Redesigning a minibinder against human PARP10

The target was human poly [ADP-ribose] polymerase 10 (PARP10).

Target sequence: MAGQTLKGPWNNLERLAENTGEFQEVVRAFYDTLDAARSSIRVVRVERVSHPLLQQQYELYRERLLQRCERRPVEQVLYHGTTAPAVPDICAHGFNRSFCGRNATVYGKGVYFAKRASLSVQDRYSPPNADGHKAVFVARVLTGDYGQGRRGLRAPPLRGPGHVLLRYDSAMDCICQPSIFVIFHDTQALPTHLITCEHVPRASPDDPSGAHHHHHH

Starting minibinder: MSAEEQEEFLEALLDRLEEVIDQMIEVSETYQRKYKEYRNGSPSSPSERAELKEELMDLMDDFQNLFEQMILLIELIYRLRAKMKKDRQ

A model of the two together, with the target as the first chain:
């Protein structure tokens, strides 16, 4: 932990010490959802994102959803892979549709979040920078009542019969097993942590046989 | 929260509200300029006109997002001012 200091309530990032419960829980959850990528992705650091103004707006939005949504969590912890240039914008302003990098539009024109980190660590979503570092945000996301996304949506889908003119709160990829969620309002998501990760180099063919394969240390 | 901390946070909320309103004005002015271009037929190719129409729709989406942020900020400011008044009684 030593050496990192926050500058008042608007400082956006604080690096977490590896021996803290917060670091360990974020990293555990990340690796648990990496699936096959677990063997090819390594966490370099975890930083806490702090944005008190955005957090207050997010909590008020959440409060309003809780008054309406009776049966499911209104909030999920999701992942968002992004580019190095987008990181400062997200930390300063949250997830803005214009600054969250290029995403697919298959489920609508919004900000895309993944239920599992294995999607977010793909280079399409989190391309490495010059140092080989990839950026993945952990976010609280107000998915609320979600509906089937489709190409061309600029707002969540309509709820349909019995709910004339009412929309869902978000869109998703598959009603039976959602893995991707799309948010259309900038205050529906709150960045909480930034995970910097990298590709693990492939194992060398030098195995510890008796031949000339390798000698190290 | 101390009275000084409440005043500082209120000023931060008011500053953010001003930023949002300034952005809404900018989006509105950009929309009006681009709408004049679209209405006057300035882009000659169908693909350029389709792109301009998409830009107009994006500006409408941006304005809606800013408006909702403005509403949330106004509520937060109202709540904080009410709490500050109660704390001073």
């Amino acid at each position: 932990m030593a050496g990192q200091t926050l500058k008042g309530p608007w400082n956006n990032l604080e690096r977490l010490a590896e021996n803290t419960g917060e670091f360990q829980e974020v990293v555990r959850a990340f690796y648990d959802t990496l699936d096959a990528a677990r063997s090819s992705i390594r966490v370099v650091r975890v930083e806490r994102v702090s944005h008190p103004l955005l957090q207050q707006q997010y909590e008020l939005y959440r409060e309003r959803l809780l008054q309406r949504c009776e049966r499911r969590p209104v909030e999920q912890v999701l992942y968002h892979g992004t580019t190095a240039p987008a990181v400062p914008d997200i930390c300063a302003h949250g997830f803005n549709r214009s600054f969250c990098g290029r995403n697919a539009t298959v489920y609508g024109k919004g900000v895309y979040f993944a239920k599992r980190a294995s999607l977010s660590v793909q280079d399409r979503y989190s391309p490495p920078n010059a140092d080989g570092h990839k950026a993945v945000f952990v976010a609280r996301v107000l998915t609320g009542d979600y509906g089937q996304g489709r190409r061309g949506l600029r707002a969540p889908p309509l709820r349909g019969p019995g709910h004339v003119l009412l929309r869902y709160d978000s869109a998703m990829d598959c009603i039976c097993q959602p893995s991707i969620f799309v948010i259309f309002h900038d205050t529906q998501a709150l960045p909480t942590h930034l995970i910097t990760c990298e590709h693990v180099p492939r194992a060398s063919p030098d195995d510890p046989s008796g031949a000339h394969h390798h000698h190290h240390h | 929260m101390s009275a000084e901390e409440q005043e500082e946070f209120l000023e931060a909320l008011l500053d953010r509200l001003e930023e949002v309103i300034d952005q809404m004005i900018e989006v509105s002015e950009t929309y009006q300029r681009k709408y004049k271009e679209y209405r006057n037929g300035s882009p000659s190719s169908p693909s350029e006109r389709a792109e301009l129409k998409e830009e107009l729709m994006d500006l409408m989406d941006d304005f809606q997002n800013l408006f909702e942020q403005m509403i949330l900020l106004i509520e937060l400011i109202y709540r904080l001012r009410a709490k500050m008044k109660k704390d001073r009684q």

Every structure and binding outcome here came from computation, and none was measured in the lab.

Variant 1 changed binder Phe9 to Met and Glu68 to Leu, and it was predicted to bind more tightly than the starting design. In the binder's first helix, Phe9 had rested against target Trp10, Leu53 and Gln56; the flexible methionine kept Trp10 and Gln56 but let go of Leu53. In the second helix, Leu68 gave up the glutamate's hydrogen bond to target His185 while still lying against that residue. A nonpolar side chain may suit this spot because it costs less to bury than a charge, though either substitution could have supplied the gain. This variant became the parent.

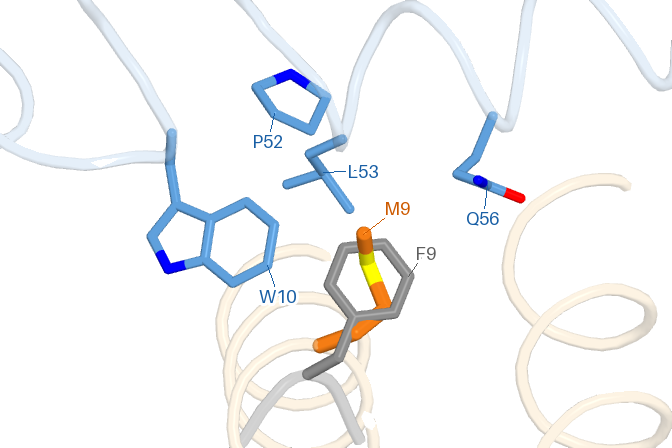
Binder Phe9 to Met beside target Trp10, Pro52, Leu53 and Gln56, with the old side chain in gray, the new one in orange and target residues in blue. Dashes in these pictures mark polar contacts in a single prediction; the discussion ignores those that don't recur across predictions.

Variant 2 combined Ser45 to Gly, Met57 to Asp and Ile71 to Glu. It came out ahead of the parent in the prediction. Both new acids, in the second helix, found a positively charged partner. Asp57 kept methionine's contact with target Arg154 and added a salt bridge, while Glu71 formed a salt bridge with target Arg64, which isoleucine had only grazed. Binder Asn65 also settled against target His185. Loop position 45 had no lasting contact before or after. Charge pairing is a plausible explanation, although no substitution was tested alone. All three were carried forward in the new parent.

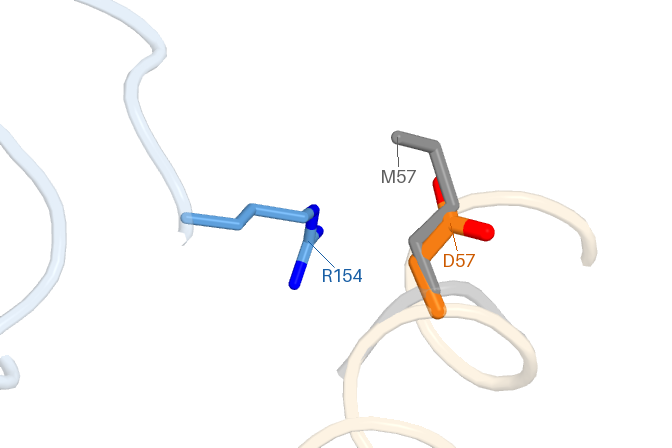
Binder Met57 to Asp next to target Arg154.

Variant 3 introduced Ala3 to Pro, Ile25 to Ala and Gln64 to Ser, leaving predicted binding about the same. Positions 3 and 25, in the first helix, did not engage the target with either side chain. Ser64 brushed target His185 where glutamine had made no regular contact, apparently too lightly to matter. The parent was kept.

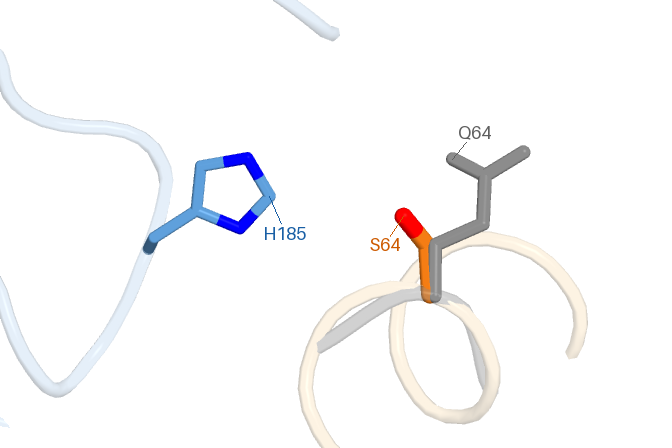
Binder Gln64 to Ser near target His185.

Variant 4 paired Ala12 to Leu with Arg81 to Lys and finished level with the parent in the prediction. Ala12 had just reached target Leu53, whereas the longer leucine leaned on target Trp10. Position 81 stayed off the interface, and binder Asn65 lost its contact with target His185. Leucine against tryptophan is a reasonable hydrophobic match, but it brought no net benefit here, and neither substitution was retained.

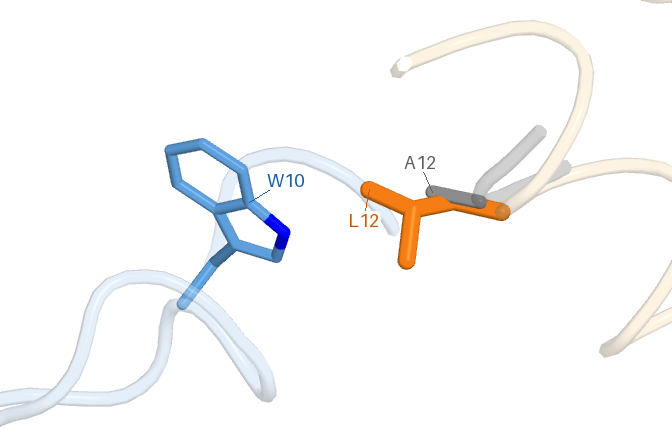
Binder Ala12 to Leu with target Trp10.

Variant 5 put Ala12 to Leu together with Gln64 to Ser. The predicted binding was essentially unchanged. This time Leu12 only skimmed target Leu53, much as alanine had, and Ser64 again made glancing contact with target His185. Leucine's different placement from one model to the next suggested that it had no well-defined pocket to fill. The parent stood.

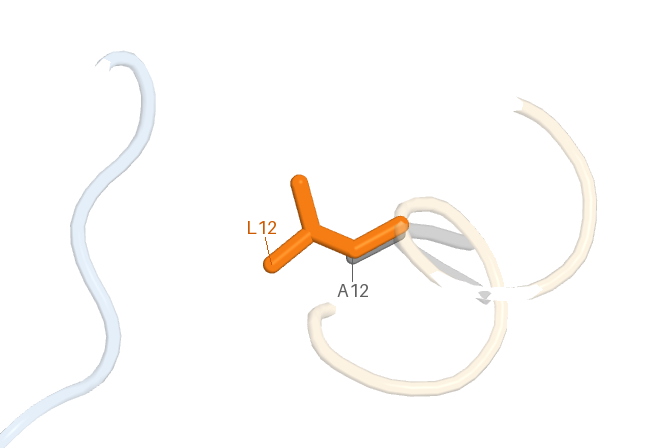
Binder Ala12 to Leu, with no target residue close enough to be drawn.

Variant 6, with Glu8 to Gln and Glu55 to Gln, was predicted to bind about as well as the parent. Each substitution removed a negative charge while preserving side chain size, one in each helix. Neither position held a contact with the target in either form, which suggested that these particular charges contributed little. The variant was set aside.

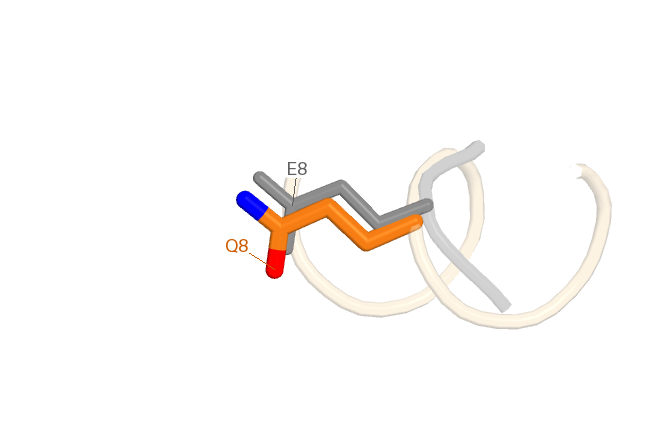
Binder Glu8 to Gln, with no target residue within drawing range.

Variant 7 made the substitutions Met9 to Arg, Asp62 to Glu and Leu76 to Arg. It was predicted to bind far more weakly, and the model could not place it on the target with confidence. In the parent, Met9 lay against target Gln56, Leu76 nestled among target Gln56, Gln57 and Leu60, and Asp62 was not part of the interface. Long, charged arginines probably fit poorly where nonpolar side chains had covered this target helix. Without a reliable structure, that remained an inference, and the parent was retained.

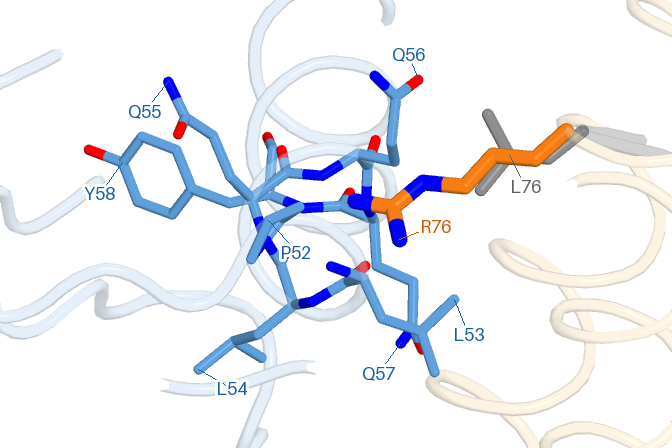
Binder Leu76 to Arg, with the variant laid onto the parent's pose, beside the target stretch from Pro52 to Tyr58.

Variant 8 tried Ser2 to Thr, Leu14 to Gln and Lys86 to Arg, with no appreciable effect on predicted binding. These positions lay in the opening loop, the first helix and the end of the second helix, respectively. None had a persistent target contact before or after, so even trading a greasy leucine for a polar glutamine seemed to go unnoticed. Nothing was carried forward.

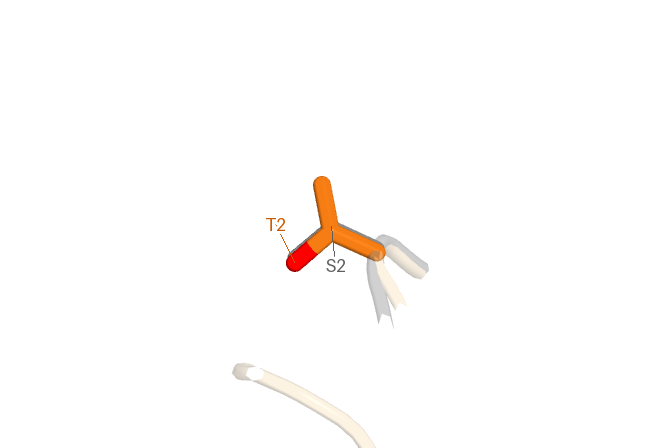
Binder Ser2 to Thr, with no target residue near enough to show.

Variant 9 changed Glu71 to Pro, Leu73 to Ala and Glu75 to Ile, a combination predicted to diminish binding sharply. Pro71 lost the salt bridge to target Arg64, and Ala73 scarcely reached target Gln57, where leucine had sat firmly. Ile75 preserved the contact with target Leu60. Elsewhere, binder Leu68 parted from target Tyr61 and binder Asn65 from target His185, though binder Ala12 gained target Trp10. Proline cannot donate a helical backbone hydrogen bond, so it may have distorted the second helix on top of the direct losses. The parent stayed in place.

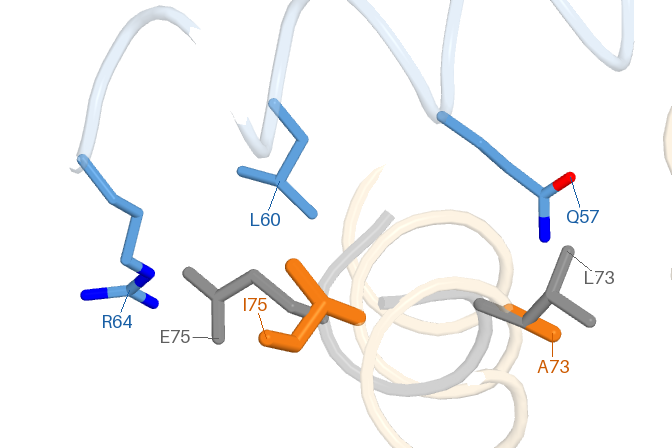
Binder Glu75 to Ile and Leu73 to Ala facing target Gln57, Leu60 and Arg64.

Variant 10 carried Asn65 to Tyr and Leu68 to Asn, and it came out far behind in the prediction. Asn65 had fitted against target His185 and Asp186, hydrogen bonding to the latter's backbone. Tyr65 still touched His185 and hydrogen bonded to Asp186, but no longer lay snugly on it. Asn68 lost leucine's hold on target Tyr61 and His185. Farther away, binder Glu54 lost its salt bridge to target Arg154, and binder Asp57 and Asp61 loosened against target Arg154 and Arg97, respectively. Binder Met9 picked up target Pro52. The bulky tyrosine, the loss of leucine, or both may have shifted the helix, and the variant was dropped.

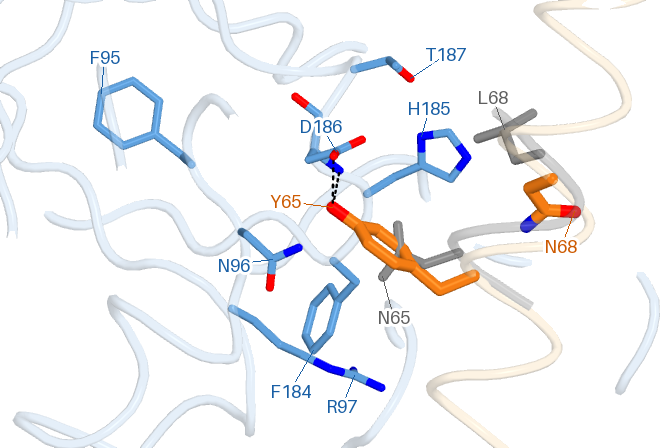
Binder Asn65 to Tyr and Leu68 to Asn near target Arg97, Phe184, His185, Asp186 and Thr187.

Variant 11 brought together Ala12 to Leu, Phe63 to Trp and Gln64 to Ser. The prediction rated it on a par with the parent. Leu12 now made fuller contact with target Leu53, and Ser64 once more grazed target His185. Position 63 did not engage the target even with the larger ring. A little extra contact at position 12 again seemed to count for little, and the parent was kept.

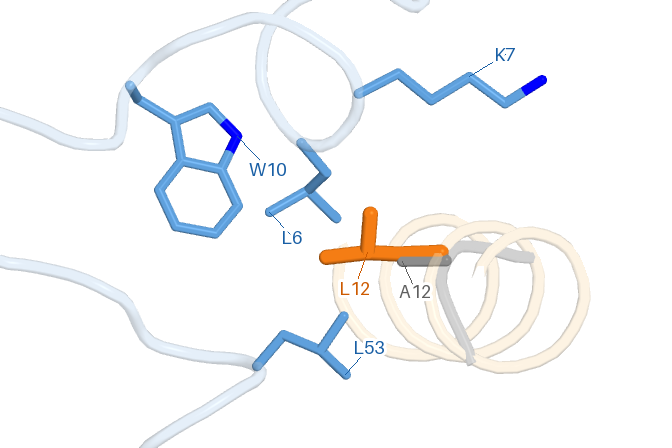
Binder Ala12 to Leu among target Leu6, Lys7, Trp10 and Leu53.

Variant 12 consisted of Arg33 to Glu and Lys85 to Ala, which were predicted neither to boost nor to diminish binding. One reversed a charge in the first helix and the other removed one in the second, both at sites without target partners. Binder Asn65 slipped off target His185, a distant change with no obvious cause. The parent remained as it was.

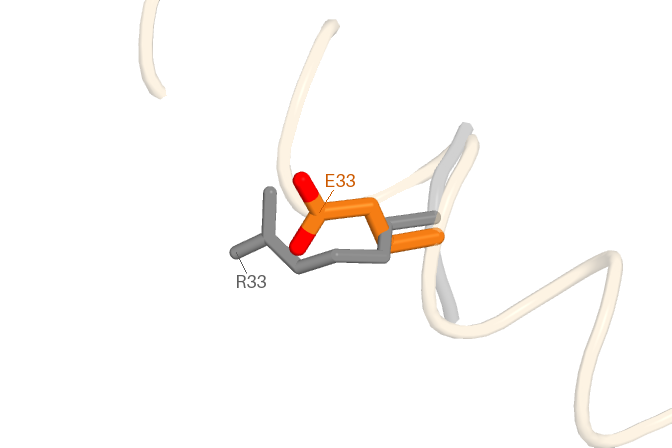
Binder Arg33 to Glu, with no target residue close enough to appear.

Variant 13 took Glu54 to Gln, Asp61 to Glu and Leu76 to Tyr. It was predicted to bind much more weakly than the parent. Neutral Gln54 still touched and hydrogen bonded to target Arg154, but the salt bridges to it and to target Lys109 were gone. Glu61 kept its charge yet lost aspartate's salt bridges to target Arg97 and Arg154, merely resting on Arg154, which hinted that side chain length mattered. Tyr76 held target Gln56 but not Gln57 or Leu60. Binder Asp57 also lost its salt bridge and Asn65 its His185 contact, while Ala12 gained target Trp10. With charged and nonpolar contacts disrupted together, no single substitution could be blamed, and none was adopted.

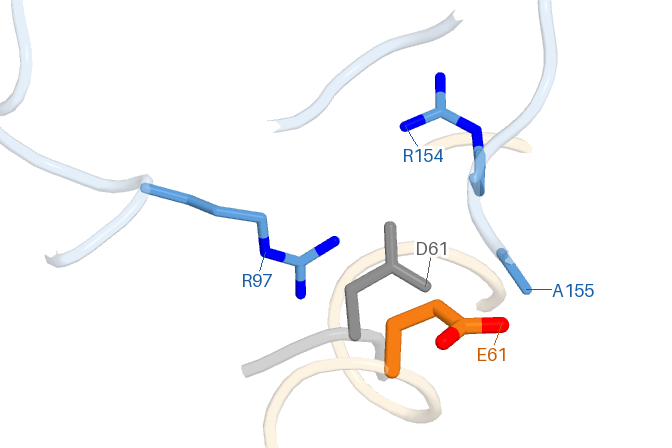
Binder Asp61 to Glu beside target Arg97, Arg154 and Ala155.

Variant 14 joined Ala12 to Leu with Glu51 to Arg, and predicted binding held steady. Leu12 only brushed target Leu53, like the alanine it replaced. Position 51 had no target partner with either charge, so the reversal was apparently tolerated despite its nearness to the binder's acidic cluster. The parent was not replaced.

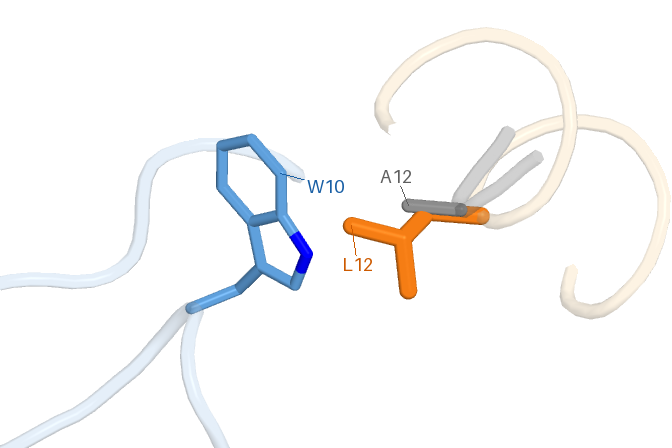
Binder Ala12 to Leu in the vicinity of target Trp10.

Variant 15 changed Leu13 to Met, Asp57 to Leu and Arg81 to Lys, and it was predicted to bind much like the parent. Position 13 switched from target Leu53 to Gln56, binder Met9 gained target Pro52, and position 81 remained uninvolved. Leu57 stayed against target Arg154 without the salt bridge. That bridge therefore looked dispensable, perhaps because neighboring acids already served the arginine, or because the other changes compensated. The parent was kept.

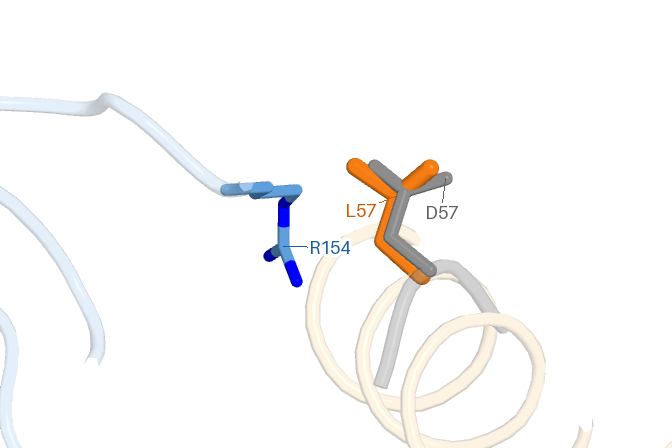
Binder Asp57 to Leu against target Arg154.

The best design overall was variant 2, which carried Phe9 to Met, Ser45 to Gly, Met57 to Asp, Glu68 to Leu and Ile71 to Glu. It had a confidently modelled interface and was predicted to bind more tightly than the starting design.

Final sequence: MSAEEQEEMLEALLDRLEEVIDQMIEVSETYQRKYKEYRNGSPSGPSERAELKEELDDLMDDFQNLFLQMELLIELIYRLRAKMKKDRQ

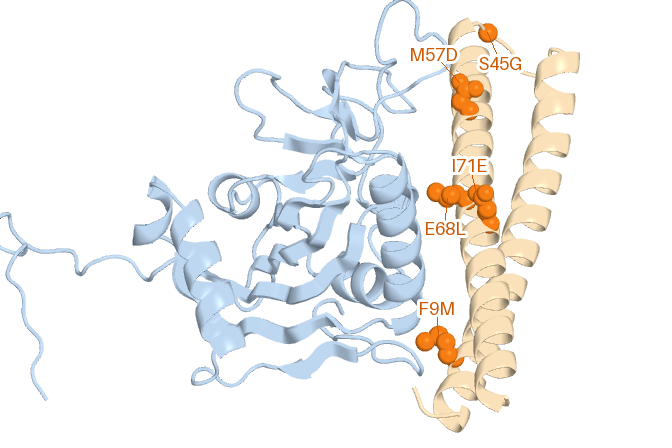
The whole final complex, with the target in pale blue, the binder in pale orange and side chains that differ from the start as orange spheres.

For this target, the predictions favored an intact second helix offering acids to a basic patch. Binder Glu54, Asp58 and Asp61 paired with target Arg154, with Glu54 also reaching Lys109 and Asp61 reaching Arg97. Position 57 accepted either aspartate or leucine. Farther along, the favored design placed a compact, polar Asn65 at the backbone of target Asp186, and matched binder Glu71 to target Arg64 and binder Arg79 to target Glu63.

The predictions also favored nonpolar side chains over the neighboring surface: binder Leu68 on target Tyr61 and His185, and binder Leu72, Leu73 and Leu76 across target Gln56, Gln57 and Leu60. From the first helix, Met9, Leu13 and Arg16 covered target Gln56 and Leu53, while enlarging position 12 gained nothing.

The changes to avoid, each seen only in combination, were arginine at 9 or 76, tyrosine at 65 or 76, asparagine at 68, proline within the contacting helix, trimming Leu73, and altering the charge of Glu54 or the length of Asp61. Variants that changed only positions away from the interface made little difference to predicted binding.